Scientist: Which surface does the binder cover on our target, the glycine cleavage system H protein from Planctomycetota?

Colleague: An acidic face of strands and loops, edged by a short helix. Every structure and outcome here is computed, and none is measured.

Scientist: The target sequence is: MNPEDLKYSKTHEWVQVKGKQARIGITAHAISELGDLTFLELSAEEGEVINQGDSFGEVESVKTTSELYSPISGKVIAVNEDLGDMLDELTDDPYETGWMIEVEIATPDEIEELLGNEAYEKHCQD

The starting binder, with two helices, is: DEILRELIEELIFLIERLINSVERAINRIEKDVRRAREVRDRDPEEFRELLEKIERKIDRAIRRFIILISFIIRVIIEILRELQQ

Computed backbone of the complex, before any changes:
């Protein structure tokens, strides 16, 4: 996975655009800040329409619990439902095996609002 | 005593996490049960799949509760040790 091909939210969700579809997950930085993961549940359902900023799940570590927010609006077309039982895979490979939901993009302009890799790296330094 | 205050704050935080996790689990289970009722007579295959999904969600929630409770117990033990010093 080439990180320069991804878009990022300020809340550490990544977006990989694939034509009219996109995959969404959390970054390695988010996992590093969370620490040891203890729980993940993806509340989004296939067929559900979500809006930019809506929660699609929650993740928990020994330190804290965090909501997962969608960076973009779309119709959910796939959910990685077994990921909550395979937290090691999420931790080891958050950009490939650790994908969380896949959506049909509803509002392409929202992708232009997201951070590119360089801007996201600067955001993480703050 | 700053150490004791920090432990009490951690305890409150963990209890709030447990309460929130229970509330969220109940809400998700209710939603899944409503969906299962809608499809029970029309699509027995989807009904079985939903029951398996609900069971897995409950199992994950229970494991989460056990972990959170274990953290709460550890903090309580630390508070008791601090009070004995």
């Amino acid at each position: 996975m080439n990180p320069e091909d991804l878009k990022y939210s300020k809340t550490h969700e990544w977006v990989q655009v694939k034509g009219k579809q996109a995959r969404i997950g959390i970054t390695a930085h988010a996992i590093s800040e969370l620490g040891d993961l203890t729980f993940l549940e993806l509340s989004a359902e296939e067929g559900e329409v979500i809006n930019q900023g809506d929660s699609f799940g929650e993740v928990e570590s020994v330190k804290t619990t965090s909501e997962l927010y969608s960076p973009i609006s779309g119709k959910v077309i796939a959910v990685n439902e077994d990921l909550g039982d395979m937290l090691d895979e999420l931790t080891d490979d958050p950009y490939e095996t650790g994908w969380m939901i896949e959506v049909e993009i509803a509002t392409p302009d929202e992708i232009e609002e997201l951070l590119g890799n360089e801007a996201y790296e600067k955001h993480c330094q703050d | 005593d700053e150490i004791l205050r920090e432990l009490i704050e951690e305890l409150i935080f963990l209890i709030e996490r447990l309460i929130n996790s229970v509330e969220r689990a109940i809400n998700r289970i209710e939603k899944d049960v409503r969906r299962a009722r809608e499809v029970r007579d029309r699509d027995p295959e989807e009904f079985r799949e939903l029951l398996e999904k609900i069971e897995r969600k409950i199992d994950r929630a229970i494991r989460r509760f056990i972990i959170l409770i274990s953290f709460i117990i550890r903090v309580i033990i630390e508070i008791l040790r601090e009070l004995q010093q």

Each mutant alters the incumbent, the best binder so far. What about lysine in place of both Arg24, which pairs with the target's Glu58 and Glu67, and Glu49, which has no steady contact?

Colleague: Predicted affinity increases, and this becomes the incumbent. Lys24 keeps both salt bridges, and the binder's Arg28 now rests against target Glu58. Lys49 makes no steady contact, but extra positive charge may suit this acidic face. Neither mutation can be credited alone.

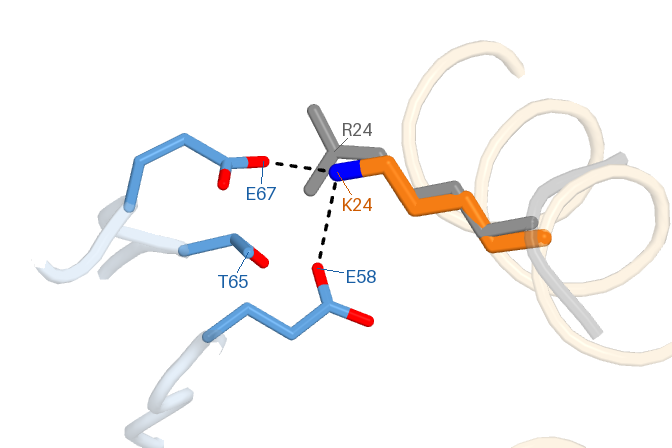
Lysine in place of Arg24 near Glu58 and Glu67, with the old side chain gray, the new one orange and target residues blue. Each close-up shows one of several predicted models, with close polar atoms joined by dashes; some don't hold up in repeat predictions, and the text doesn't count them.

Scientist: Arg60 lies against the target's Gly84 and pairs with its Asp85. Suppose we put leucine there, with glycine in place of Ile62, which has no target partner?

Colleague: That ranks worse. Leu60 only grazes target Phe39 and Asp85, and the binder's Lys57 loses target Glu41. The missing charge could be responsible, or glycine could loosen the helix.

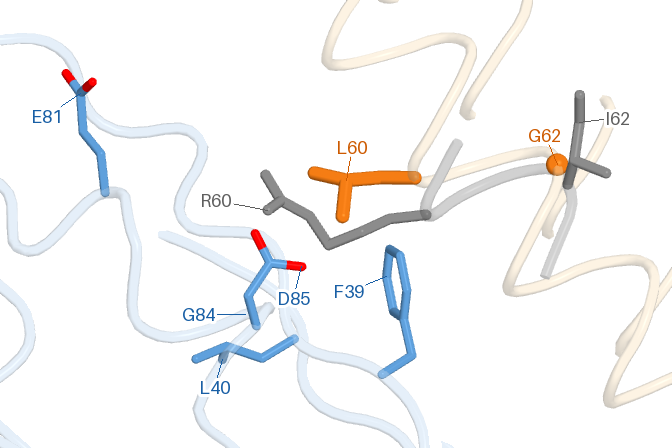
Leucine in place of Arg60 and glycine in place of Ile62, with target Phe39, Gly84 and Asp85.

Scientist: And tyrosine in place of Arg64, which lies on the target's Phe39 and bridges its Glu58 and Glu60?

Colleague: Predicted affinity decreases sharply. The binder shifts, with Tyr64 contacting target Phe39, Gly84 and Leu87 and hydrogen bonding to the backbone. Those contacts apparently cannot replace a positive charge between the glutamates.

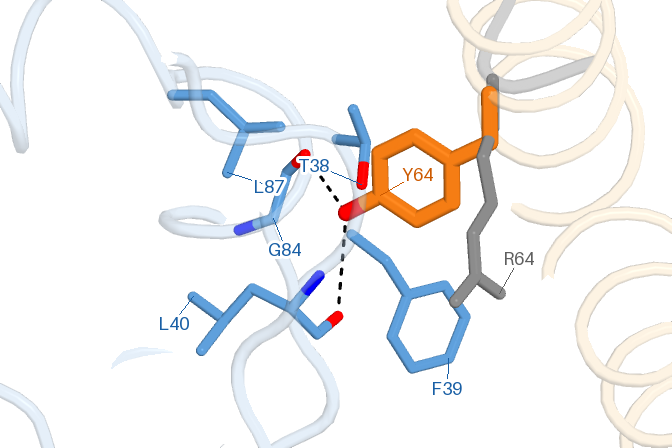
Tyrosine in place of Arg64 near target Phe39, Gly84 and Leu87, with the old binder laid onto the new pose.

Scientist: What of arginine in place of Lys31, which has no steady partner, and glutamate in place of Arg56, which brushes the target's Asp82 and Asp85?

Colleague: The pair is expected to hurt. Arg31 gains a salt bridge to target Glu45, but the binder's Lys53 loses its own, and Glu56 makes no steady contact. A negative charge near those aspartates may be the cost.

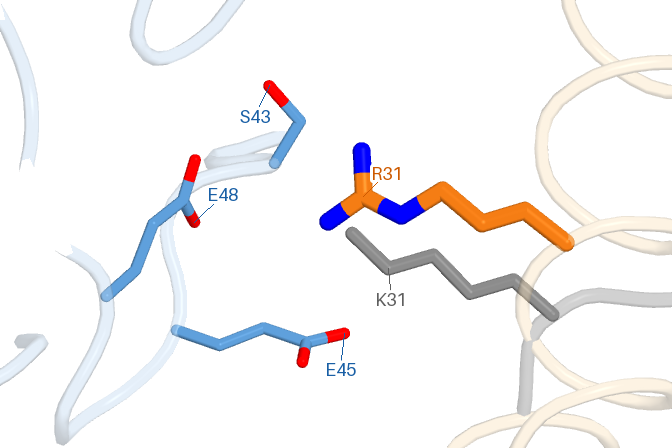
Arginine in place of Lys31, with target Ser43, Glu45 and Glu48.

Scientist: Take arginine in place of Glu16, outside the interface, and lysine in place of Arg28, which contacts the target's Glu41 and Glu58.

Colleague: This mutant ranks worse. Arg16 finds no partner. Lys28 pairs with both glutamates but packs less closely, and the binder's Lys57 loses Glu41. Perhaps arginine's broad, flat tip fits better there.

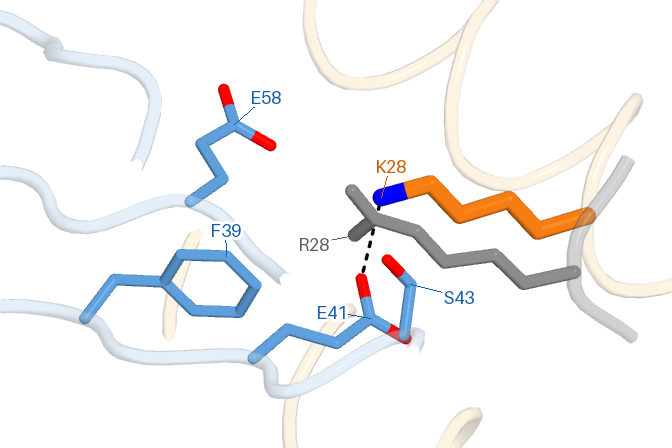
Lysine in place of Arg28, with target Glu41 and Glu58.

Scientist: How about isoleucine in place of Leu51, which has no target contact, and leucine in place of Phe71, which sits on the target's Val62?

Colleague: Predicted affinity increases, so both carry forward. Leu71 still covers Val62, suggesting that an aromatic ring is unnecessary, and Ile51 stays out of the interface. The contacts don't explain the gain.

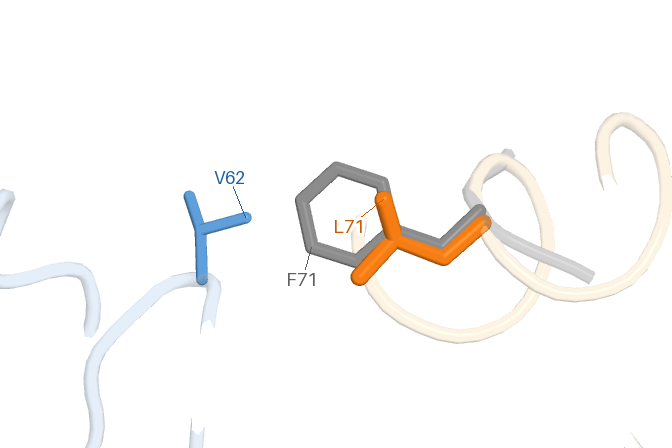
Leucine in place of Phe71, beside target Val62.

Scientist: Suppose phenylalanine returns in place of Leu71, on that valine, with glutamate in place of Leu68, which just reaches the target's Glu60?

Colleague: It ranks far worse, with no reliable binding arrangement predicted. Earlier designs accommodate Phe71, so I suspect Glu68, which would bring like charges together.

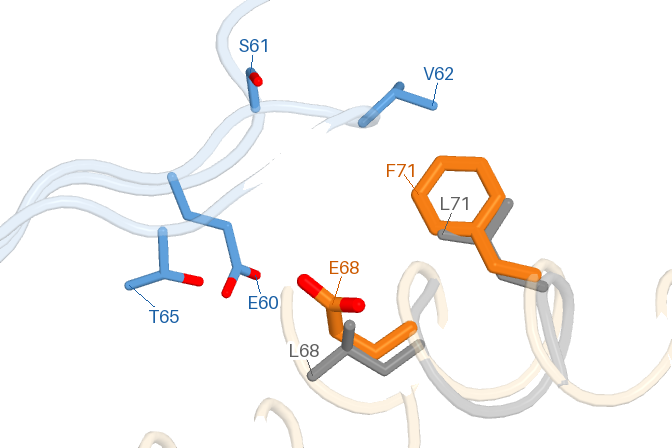
Phenylalanine in place of Leu71 and glutamate in place of Leu68, laid onto the earlier pose near target Glu60 and Val62.

Scientist: Arg60 now pairs with the target's Glu41 and Asp85. What about tyrosine there, and lysine in place of Arg35, which has no steady partner?

Colleague: That is expected to hurt badly, and the prediction cannot place the binder with confidence. Losing Arg60's salt bridges seems likelier to matter than the conservative mutation at 35.

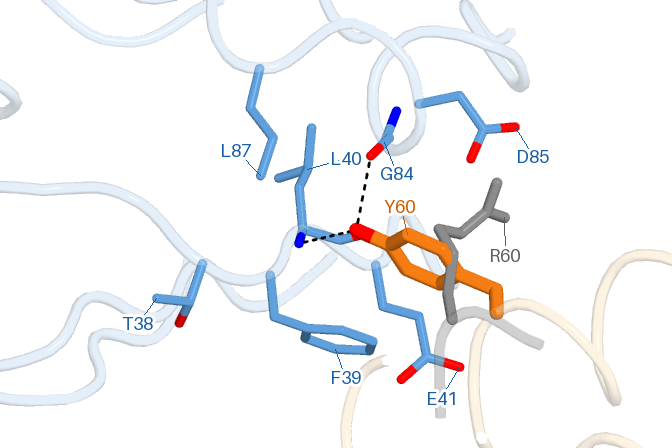
Tyrosine in place of Arg60, with target Phe39, Glu41 and Asp85.

Scientist: And the same tyrosine in place of Arg60, with lysine in place of Glu55, another residue without a target contact?

Colleague: Again it ranks far worse, with no dependable pose. Tyr60 is common to both mutants, which points to it, and added positive charge elsewhere doesn't compensate.

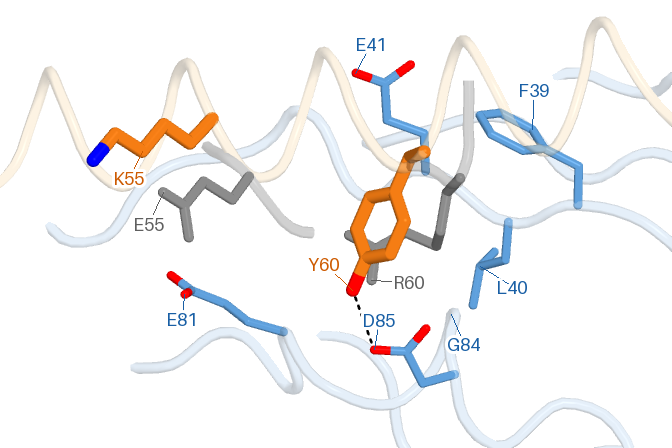
Tyrosine in place of Arg60 and lysine in place of Glu55, with target Glu41, Glu81 and Asp85.

Scientist: What does arginine in place of Glu16, away from the target, do alone?

Colleague: Predicted affinity is essentially unchanged, and the incumbent stays. Arg16 makes no steady contact. That suggests Lys28 caused the earlier paired loss, and that positive charge doesn't help just anywhere.

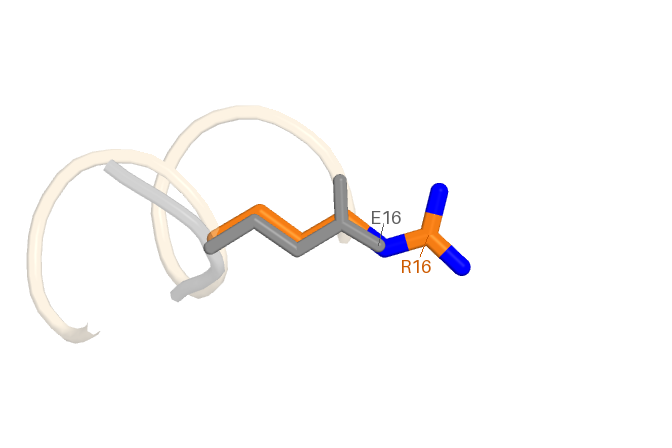
Arginine in place of Glu16, with no target residue close enough to draw.

Scientist: Consider leucine in place of Arg56, glutamate in place of Lys57 and tyrosine in place of Arg64. The old residues respectively skim the target's Asp82 and Asp85, pair with its Glu41, and bridge its Glu58 and Glu60.

Colleague: Predicted affinity decreases steeply, and no convincing complex emerges. Tyr64 is already costly alone, and Glu57 probably adds repulsion from target Glu41.

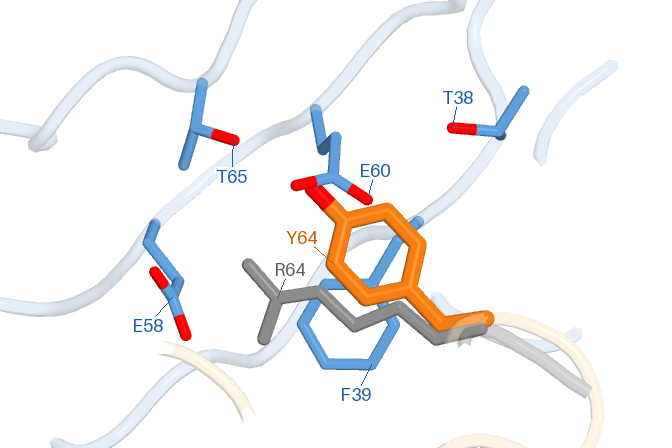
Tyrosine in place of Arg64, laid onto the earlier pose near target Phe39, Glu58 and Glu60.

Scientist: What about tyrosine in place of the unpartnered Arg35, serine in place of Lys57 and glutamine in place of Arg60? Those last two pair with the target's Glu41, and Arg60 also with its Asp85.

Colleague: The mutant ranks far worse. Tyr35 has no partner, Ser57 hardly reaches Glu41, and Gln60 hydrogen bonds to Asp85. The binder's Arg28 also loses target Glu58. Neutral polar groups seem poor substitutes for these charges, though the mutations aren't separated.

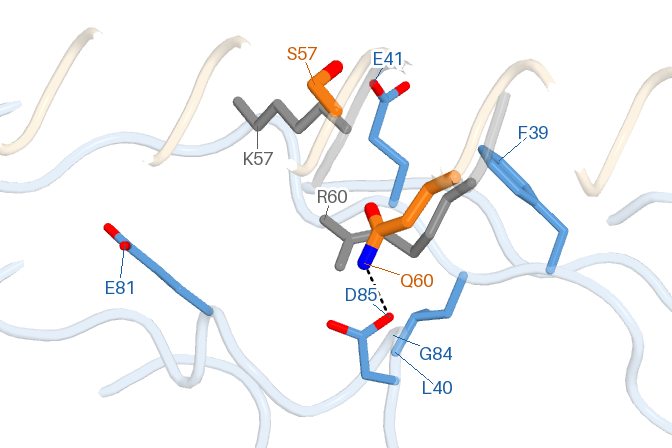
Glutamine in place of Arg60 and serine in place of Lys57, with target Glu41 and Asp85.

Scientist: And lysine in place of Ala61, which makes only glancing contact with the target's Phe39?

Colleague: It is expected to help, and becomes the incumbent. Lys61 lies along Phe39 and forms a salt bridge with target Glu41, although the binder's Arg28 and Lys57 lose some packing. Lysine likely suits both neighbours, offering hydrocarbon to the ring and charge to the acid.

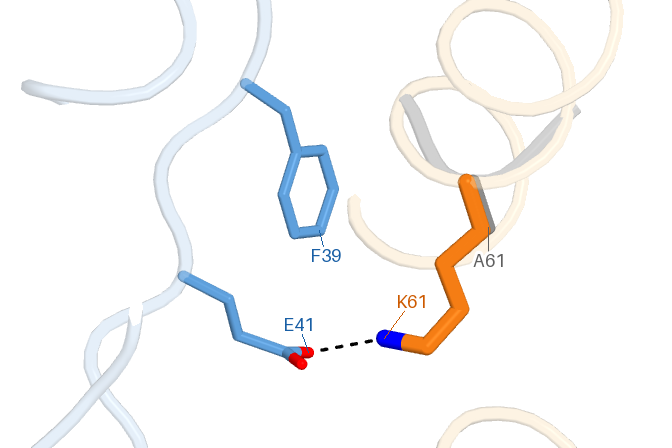
Lysine in place of Ala61, with target Phe39 and Glu41.

Scientist: Take asparagine in place of Phe13, lysine in place of Arg56 and arginine in place of Asp59. Phe13 now just brushes the target's Lys63 and Thr64, and the others have no steady contact.

Colleague: This ranks better, and all three are kept. Lys56 pairs with target Asp82 and the binder's Arg28 with target Glu45, while Asn13 and Arg59 have no partners. The new salt bridges may explain it, but no mutation is isolated.

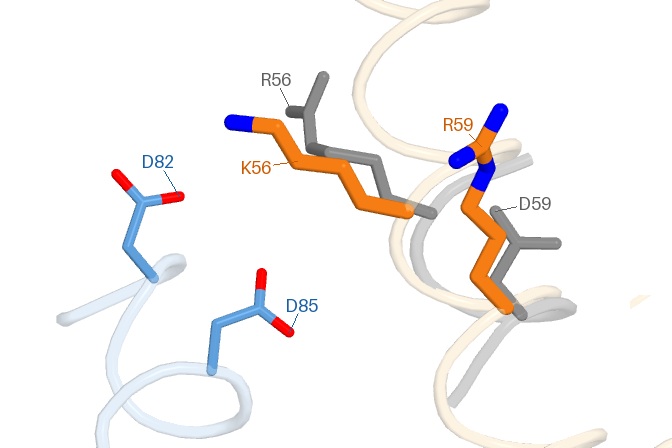
Lysine in place of Arg56 and arginine in place of Asp59, with target Asp82 and Asp85.

Scientist: What about glutamine in place of the unpartnered Asn13, and lysine in place of Arg17? That arginine pairs with the target's Glu60 and hydrogen bonds to its Thr65 and the backbone of Ser61, Val62 and Lys63.

Colleague: Predicted affinity decreases. Gln13 has no steady contact, and Lys17 only skims that stretch. Charge alone seems insufficient: arginine can donate hydrogen bonds over a wider span than lysine.

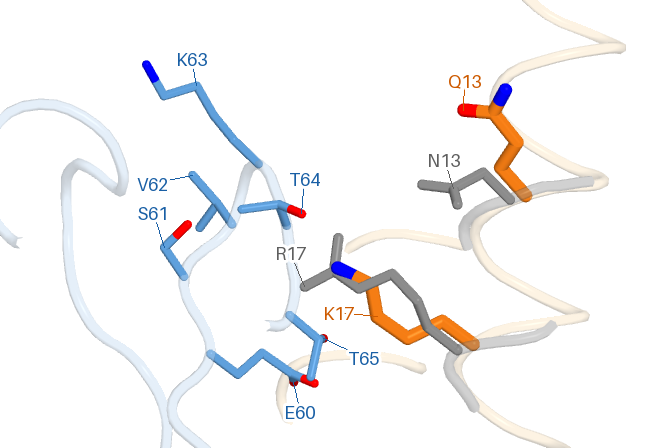
Lysine in place of Arg17 and glutamine in place of Asn13, with target Glu60 through Thr65.

Scientist: And aspartate in place of Lys53, asparagine in place of Lys61 and lysine in place of Leu68? The old residues contact the target's Glu81, its Phe39 and Glu41, and its Glu60, respectively.

Colleague: Together they are expected to hurt. Asp53 puts like charge beside Glu81, and Asn61 keeps Phe39 but holds Glu41 by only a hydrogen bond. Lys68 pairs with Glu60 while the binder's Arg17 loses it, perhaps through competition. Any of these could contribute.

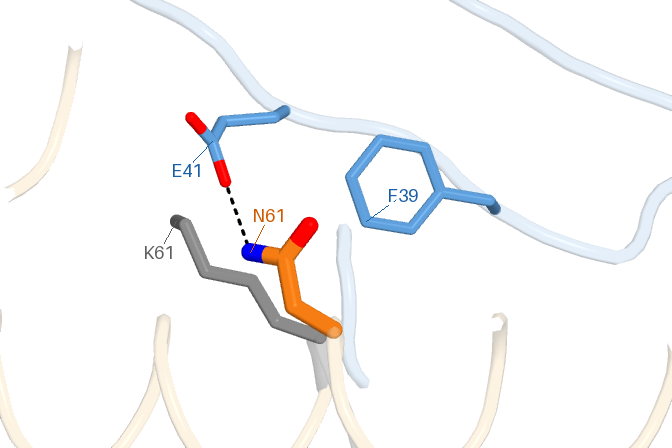
Asparagine in place of Lys61, with target Phe39 and Glu41.

Scientist: Which design comes out best overall?

Colleague: The incumbent carrying Asn13, Lys24, Lys49, Ile51, Lys56, Arg59, Lys61 and Leu71. It ranks far better than the start, with a confidently predicted interface.

Its sequence is: DEILRELIEELINLIERLINSVEKAINRIEKDVRRAREVRDRDPEEFRKLIEKIEKKIRRKIRRFIILISLIIRVIIEILRELQQ

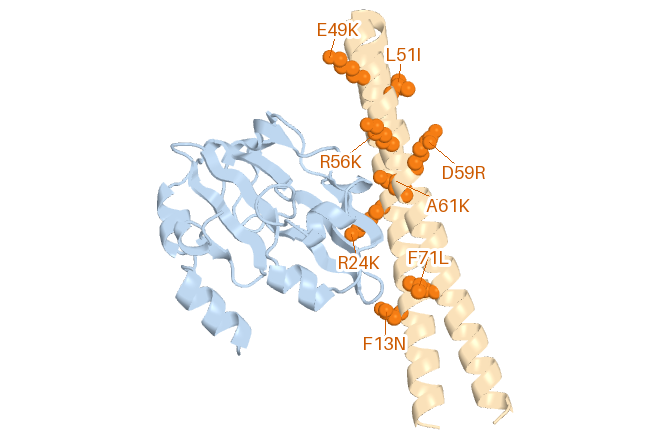
The final complex, with the target pale blue, the binder pale orange and side chains that differ from the start as orange spheres.

Scientist: So what does this target want from a binder?

Colleague: The predictions favor long, positive side chains aimed at particular acids. Keep the binder's Arg17 at target Glu60 and the adjoining backbone, Arg64 between Glu58 and Glu60, and Arg60 by Asp85. Arg28 also appears preferable to lysine. Lys61 suits target Phe39 and Glu41, while Lys24, Lys53 and Lys56 meet the outlying acids. The binder's Ile67, Leu68 and Leu71 supply hydrophobic packing against target Thr38, Glu60 and Val62.

The predictions disfavor tyrosine at binder position 64, and mutants with a neutral residue at 60 or an acid at 53, 56, 57 or 68, though those mutations never appear alone. A new salt bridge may also gain nothing if it displaces an existing one.